Q: What is the target, and where does the binder meet it?

The target sequence is MSKFSLELEEDFDFYMLGICSHVKDYRLCWELNQNLEIKLTKNSDLEIVSQGETKLYSFNCDEDDNKANDYYLISNKSPQGYLVPEEKKCDYFLVIKGPLSEDEEKAILATINESKNVLTSYPIEASELKSKNNLIF

The starting binder is SKKIIKELEDIVDLAEELVEDLDDLKDVIEEMKENLKKGKEKESIKMMKSFVDMLFNVPFSPEKKKKVKELEKLIKKYEN

Modelled complex:
């Protein structure tokens, strides 16, 4: 009896950055919106339900039908724990869905690393995370 | 225009009062003031509109949310 997996490779076909930053989500969104020329806006919290417990993480989105990419800024920390515990150092994740060239990925990373209020940022391969199923949205 | 710059300065003063207890926003307030001092009218309008949009994401009390709506009204009349 083989294990049936509902997870597909394309579920994690997005660019993901871990961001270390001490500021609140609205201030980080302001920084990223200016520097990336996007419009992250507050959405309903990302809800993760595990073993009867609900965990809520801040969730800011830019989904523009006129652009090829969607952007999501998600907090890693909540009073109930980490969204991705194996990345405890990250305060936020930036997830970018849609096509990106390698040059575009590098430019985005460089822009974020040079931003005020960003201590550091680095790419994360979501498909390799133990907690990757929390990143399906 | 000196008239528009003065009007925008008044709006920044209102915004500063509204966010006086939000340390994370003080640097944005100072940048808006600096742009106005330099006479950067179009940049200031664009920045202020974006700032007001961001204020809707701040978990303000109902009284302060009304003030955010007042700021939105004040900035809407300017073309950027």
């Amino acid at each position: 009896m083989s294990k049936f997996s509902l997870e597909l490779e394309e579920d994690f076909d997005f660019y993901m950055l871990g961001i270390c930053s001490h500021v609140k989500d609205y201030r980080l969104c302001w920084e990223l919106n200016q520097n990336l020329e996007i419009k992250l806006t507050k959405n309903s919290d990302l809800e993760i339900v595990s073993q009867g417990e609900t965990k809520l993480y801040s969730f800011n989105c830019d989904e523009d039908d006129n652009k090829a990419n969607d952007y999501y800024l998600i907090s890693n920390k909540s009073p109930q724990g980490y969204l991705v515990p194996e990345e405890k150092k990250c305060d936020y994740f930036l997830v970018i869905k849609g096509p990106l060239s390698e040059d575009e990925e590098k430019a985005i990373l460089a822009t974020i690393n040079e931003s005020k209020n960003v201590l550091t940022s680095y790419p994360i391969e979501a498909s390799e995370l133990k907690s990757k199923n929390n990143l399906i949205f | 225009s000196k008239k528009i710059i003065k009007e925008l300065e008044d709006i920044v003063d209102l915004a500063e009062e509204l966010v006086e207890d939000l340390d994370d926003l003080k640097d944005v307030i100072e940048e808006m003031k600096e742009n106005l001092k330099k006479g950067k009218e179009k940049e200031s309008i664009k920045m202020m509109k974006s700032f007001v949009d961001m204020l809707f994401n701040v978990p303000f009390s109902p009284e302060k949310k009304k003030k955010v709506k007042e700021l939105e009204k004040l900035i809407k009349k300017y073309e950027n």

A: The target is a bacterial IPExxxVDY family protein, or possibly one domain of it. Its site includes Y26, R27, W30, E31 and Q34 in helices, with V23, K24, L40, T41, K42 and K116 in loops. It thus offers the 80-residue minibinder two aromatic side chains and several positive charges. The structures and binding effects here are all computed, so they are plausible estimates rather than measurements.

Q: Call the best design at any point the parent sequence, with each variant made from it and compared with it. What does D27E+P59L do?

A: It is predicted to destabilize the complex greatly. Binder D27, in helix 2, forms salt bridges with target R27 and K116, while binder loop residue P59 grazes target Y26. The variant cannot be placed reliably, so its contacts are unknown and neither swap can be singled out.

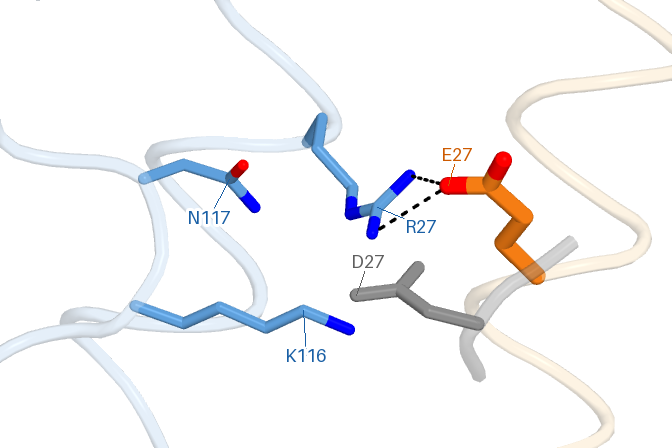
D27E is shown with the old side chain in gray, the new one in orange, and target R27, K116 and N117 in blue. Each close-up shows one of several predicted models, with close polar atoms joined by dashes; the text goes by what most predictions agree on, which may be fewer bonds.

Q: What about D24M?

A: This swap is predicted to destabilize the complex. From a binder loop, D24 rests against target V23 and R27 and hydrogen-bonds to the backbone of target K24. Methionine lies against target Y26 and R27. Its backbone still bonds to R27, but the V23 and K24 contacts are gone, suggesting that a short polar side chain suits this spot better.

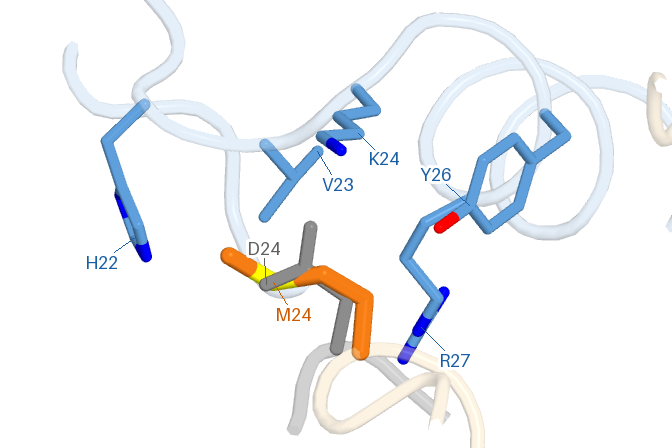
D24M is shown beside target V23, K24, Y26 and R27.

Q: How does V28F+N57D fare?

A: The pair is predicted to destabilize the complex. In helix 2, binder V28 touches target R27 and W30, whereas phenylalanine reaches only W30. In helix 3, binder D57 stays against target K42 but lacks asparagine's hydrogen bond to its backbone. Binder S50 gains a hydrogen bond to W30, and binder F51 loses contact with it. The bulky F28 may be shifting the interface, though this variant cannot separate the swaps.

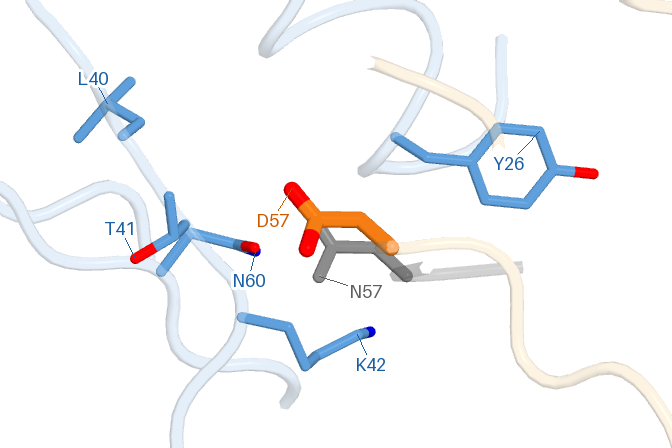
N57D is shown with target Y26, L40, T41 and K42.

Q: What happens with D24Y?

A: Destabilization is predicted. No dependable arrangement emerges to show what replaces aspartate's contacts with target V23, K24 and R27. Like methionine, tyrosine adds bulk and removes a negative charge beside basic residues, and either could matter.

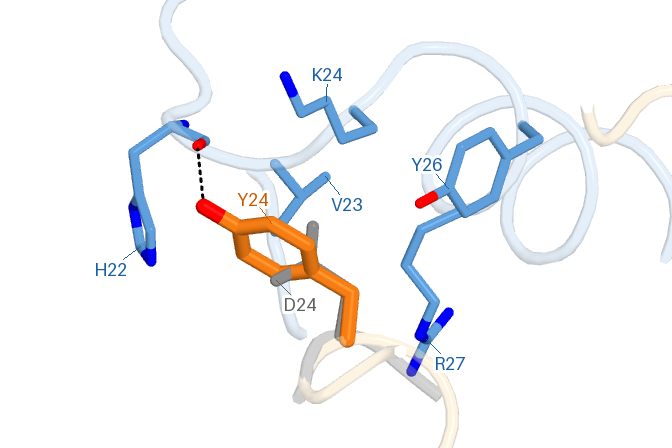
D24Y appears with target V23, K24, Y26 and R27.

Q: And L25V+V28I?

A: Together they are predicted to stabilize the complex, and both enter the parent sequence. Shortening binder loop residue L25 to valine keeps its contact with target Y26 and gives up target R27. Binder I28 meets target R27 and W30 just as V28 does. Its extra carbon may fill that space more snugly, but the credit belongs to the pair.

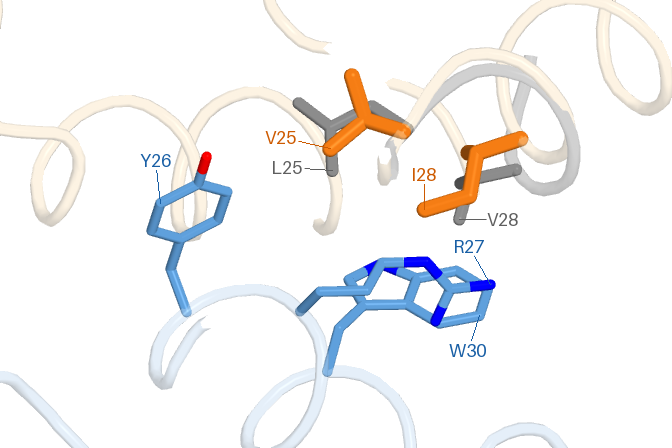
L25V+V28I is shown with target Y26, R27 and W30.

Q: What does N57D do by itself?

A: On this parent sequence it is predicted to stabilize the complex, and it is carried forward. Both asparagine and aspartate lie against target K42 and hydrogen-bond to its backbone, so the contacts do not explain the gain. A negative charge near the lysine plausibly helps. The result also casts suspicion on V28F in the earlier pair.

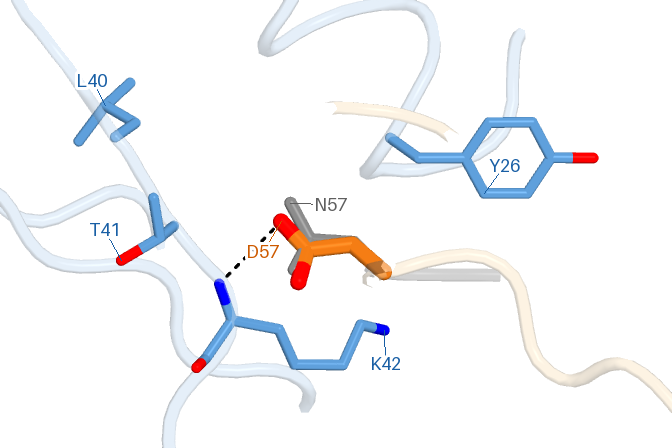
N57D appears beside target Y26, L40, T41 and K42.

Q: How about D24E+D57H?

A: A large destabilization is predicted. Binder E24 keeps the backbone hydrogen bond to target R27, but trades aspartate's packing against V23 and R27 for packing and a hydrogen bond with target Y26. Binder H57 touches target K42 without bonding to its backbone, and binder P59 loses contact with Y26. Either swap could be responsible.

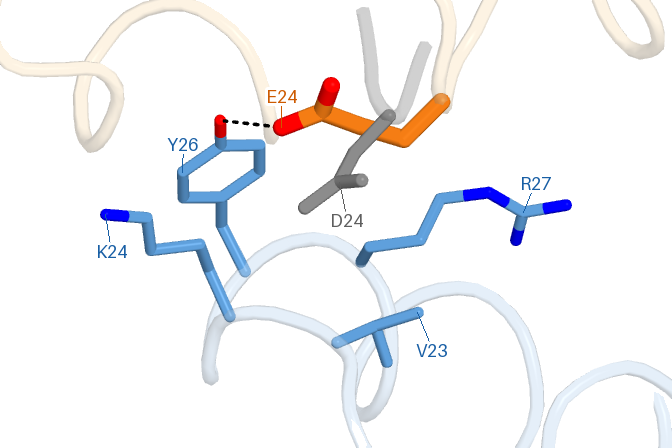
D24E is drawn with target V23, K24, Y26 and R27.

Q: What is the effect of S50W?

A: It is predicted to destabilize the complex. Binder S50, in helix 3, sits against target W30. Tryptophan keeps that contact and reaches target N33, while binder D24 regains its bond to the target K24 backbone, which the current parent sequence lacks. These added contacts do not explain the loss, though the large ring may be awkward to accommodate.

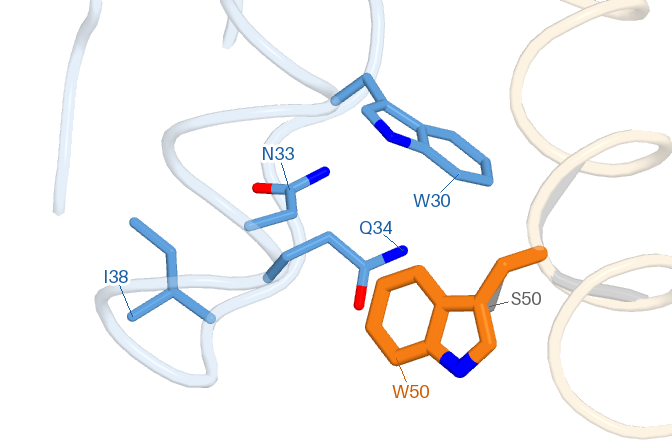
S50W is shown with target W30, N33, Q34 and I38.

Q: And F51K+D57E?

A: This variant is predicted to destabilize the complex severely, and its placement is uncertain. In the parent sequence, F51 in helix 3 leans on target W30, and D57 bonds to the target K42 backbone. Lysine brings charge to a hydrophobic contact, while glutamate may be too long for that bond. Their effects cannot be separated.

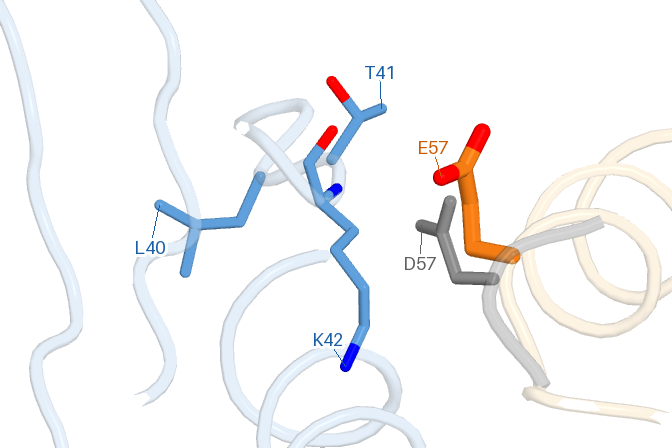
D57E is shown near target L40, T41 and K42, with the variant overlaid on the parent sequence's pose.

Q: What does L22I+P59I do?

A: The prediction is strong destabilization, with no trustworthy bound structure. Both binder residues lie in loops, where L22 only brushes target Y26 and P59 rests against it. Proline may help by stiffening the loop, which would also fit the P59L variant, but neither variant isolates it.

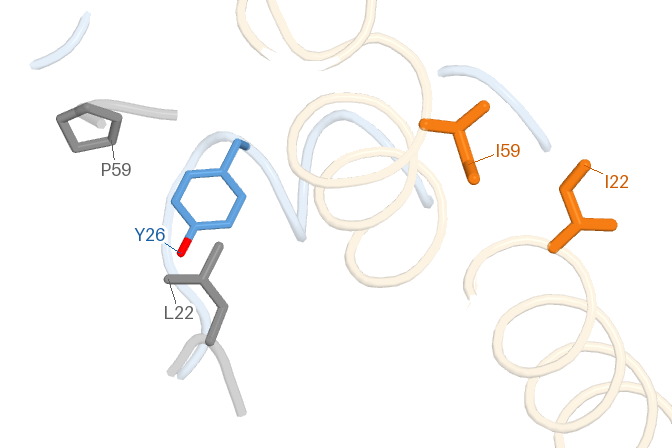
L22I+P59I is overlaid on the parent sequence's pose beside target Y26.

Q: How does M47F compare?

A: Predicted stability is about the same, so the parent sequence keeps methionine. From binder helix 3, either side chain contacts target W30. This position seems to accept both a flexible hydrophobic chain and an aromatic ring.

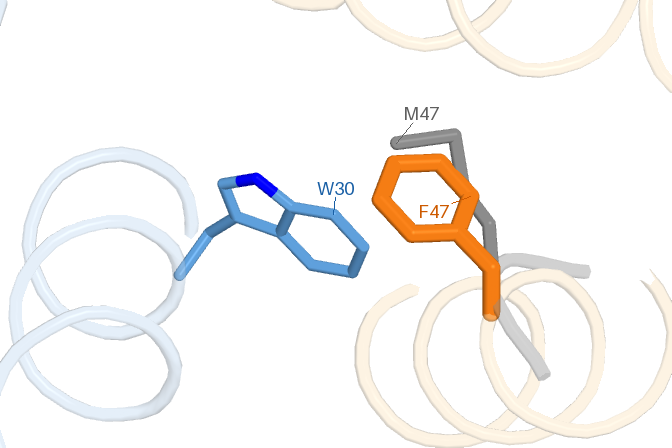
M47F is shown beside target W30.

Q: What about I28M+S50I?

A: These swaps are predicted to destabilize the complex greatly. Binder I28 touches target R27 and W30, and binder S50 also meets W30, but the variant's contacts cannot be read reliably. Losing the branched shape at 28 or adding bulk at 50 could spoil the fit around the tryptophan.

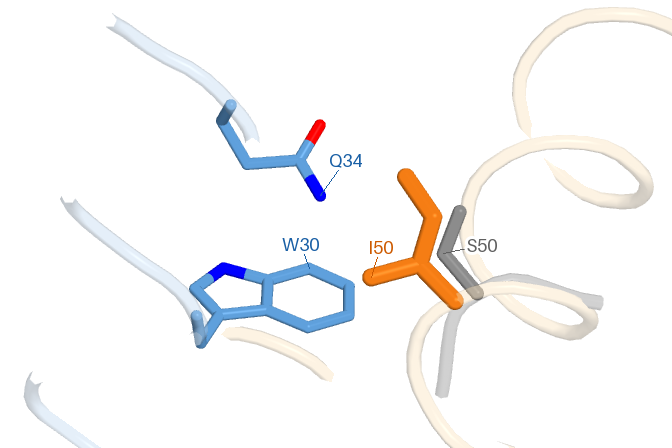
S50I is overlaid on the parent sequence's pose near target W30 and Q34.

Q: And F51Y?

A: Tyrosine here is predicted to destabilize the complex. Both rings contact target W30, so the contacts offer no explanation. The added hydroxyl may be poorly suited to hydrophobic surroundings.

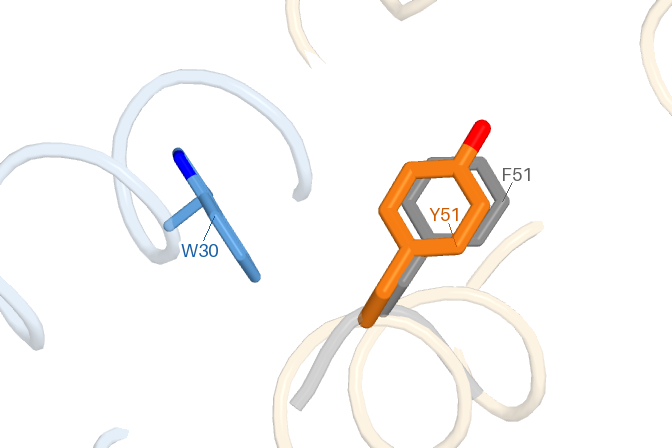
F51Y is drawn next to target W30.

Q: What happens with D27N+S50Q?

A: The complex is predicted to be destabilized. Binder D27 forms salt bridges with target R27 and K116, although it also sits near the negative target E31. Asparagine avoids that repulsion but has only a hydrogen bond to R27. Binder Q50 keeps serine's contact with target W30 and adds a hydrogen bond to target Q34. The lost salt bridges are a plausible cost, though S50Q may contribute.

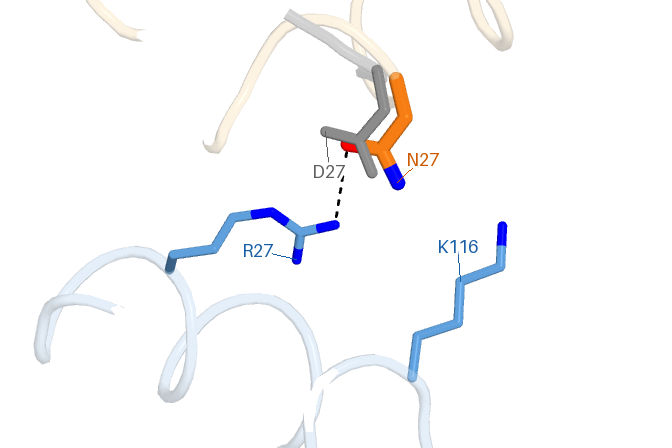
D27N is shown with target R27 and K116.

Q: How does F51M+P59V fare?

A: It is predicted to destabilize the complex sharply, leaving the binder's position unresolved. The swaps remove the binder rings that meet target W30 and Y26, respectively. Both replacements are hydrophobic, which hints that shape matters at one or both positions.

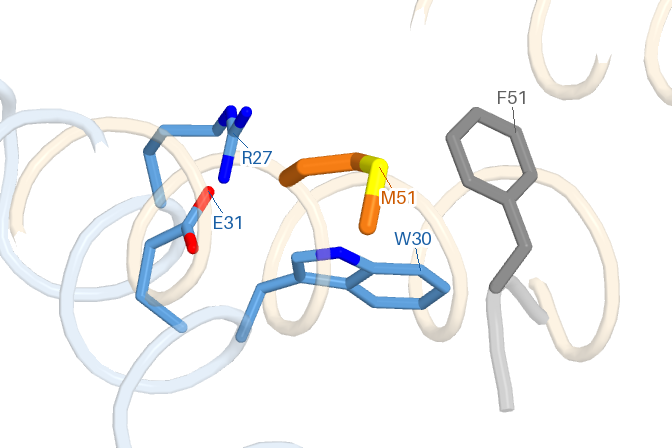
F51M is overlaid on the parent sequence's pose beside target R27, W30 and E31.

Q: What is the effect of D57T?

A: This single swap is predicted to destabilize the complex greatly. Threonine touches target T41 and K42 but lacks aspartate's hydrogen bond to the K42 backbone. Binder P59 also loses target Y26, and binder D27 is no longer close to target E31. The branched, neutral side chain may be unable to make that bond, letting the interface shift.

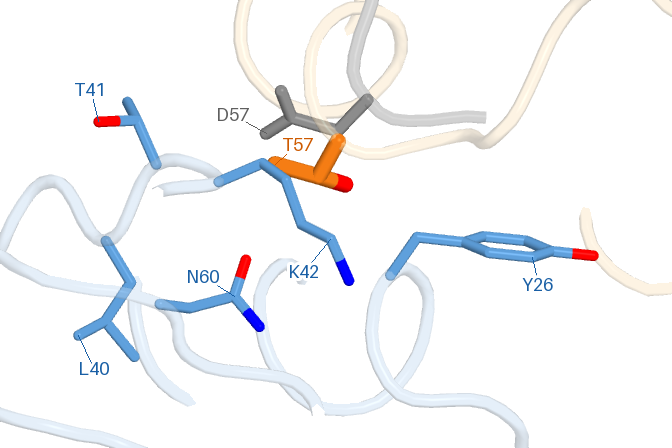
D57T appears with target Y26, L40, T41 and K42.

Q: And L22F+I28K?

A: Severe destabilization is predicted, and the variant has no reliable placement. Binder L22 makes only glancing contact with target Y26, whereas binder I28 lies against target R27 and W30. Lysine at 28 would put a positive charge beside the arginine, a likely penalty, though L22F cannot be cleared.

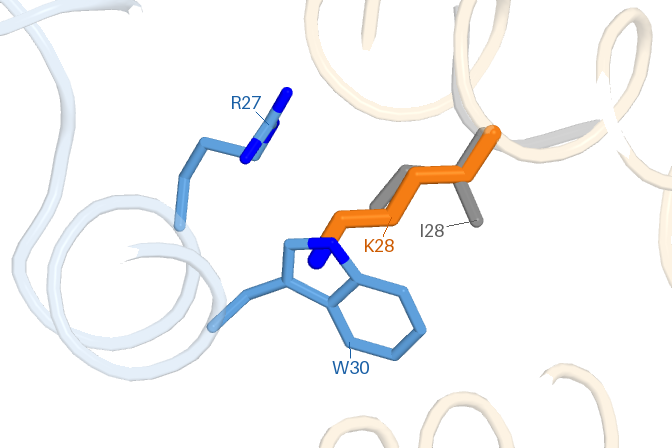
I28K is overlaid on the parent sequence's pose near target R27 and W30.

Q: What does S50E+D57N do?

A: The pair is predicted to destabilize the complex. Binder E50 keeps the target W30 contact and adds a hydrogen bond to target Q34. Binder N57 preserves aspartate's contacts with target K42, and binder D24 regains its bond to the target K24 backbone. The contacts do not account for the loss, but D57N undoes a swap that is favorable alone.

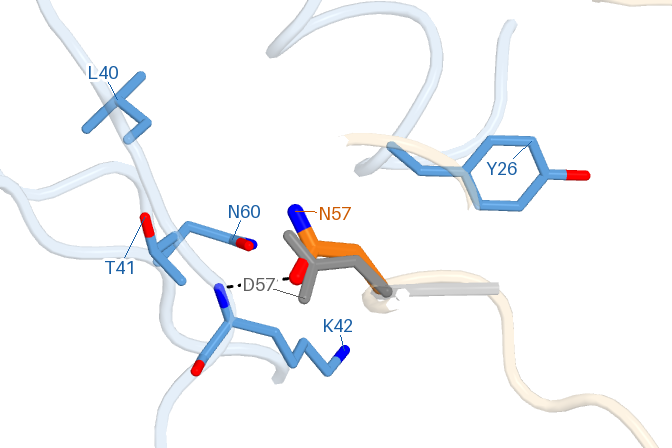
D57N is shown with target Y26, L40, T41 and K42.

Q: Which design is best overall?

A: The one carrying L25V+V28I+N57D, which is predicted to form a far more stable complex than the starting binder.

Its sequence is SKKIIKELEDIVDLAEELVEDLDDVKDIIEEMKENLKKGKEKESIKMMKSFVDMLFDVPFSPEKKKKVKELEKLIKKYEN

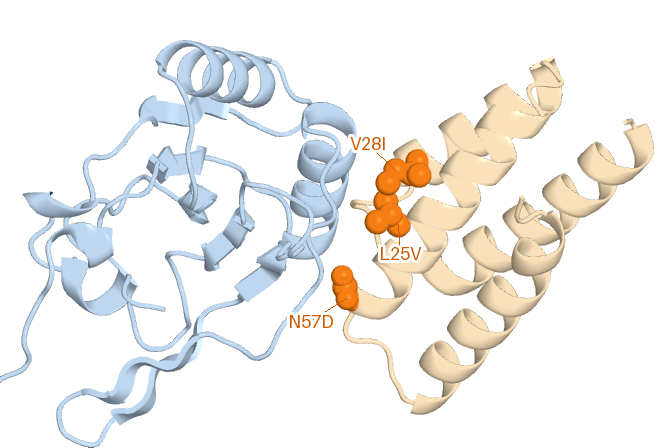
The whole final complex is shown with the target in pale blue, the binder in pale orange, and the side chains from L25V+V28I+N57D as orange spheres.

Q: What does this target want from a binder?

A: The predictions favor close, mostly hydrophobic packing around its two aromatic residues. Binder I28, M47, S50, F51 and M54 surround target W30, while binder M54, V58 and P59 cover target Y26. The favored pattern has a branched aliphatic residue at 28, paired with V25, a small residue at 50, phenylalanine at 51 and probably proline at 59. Position 47 takes methionine or phenylalanine.

Around that patch, the predictions favor short acidic binder side chains: D24 beside target V23 and R27, D27 bridging target R27 and K116, and D57 bonding to the target K42 backbone. They disfavor bulk at 24 or 50, tyrosine at 51 and threonine at 57. Replacing D27 or P59, or putting lysine at 28 or 51, also looks risky, though that evidence comes only from paired swaps. Extra contacts alone do not ensure better predicted binding.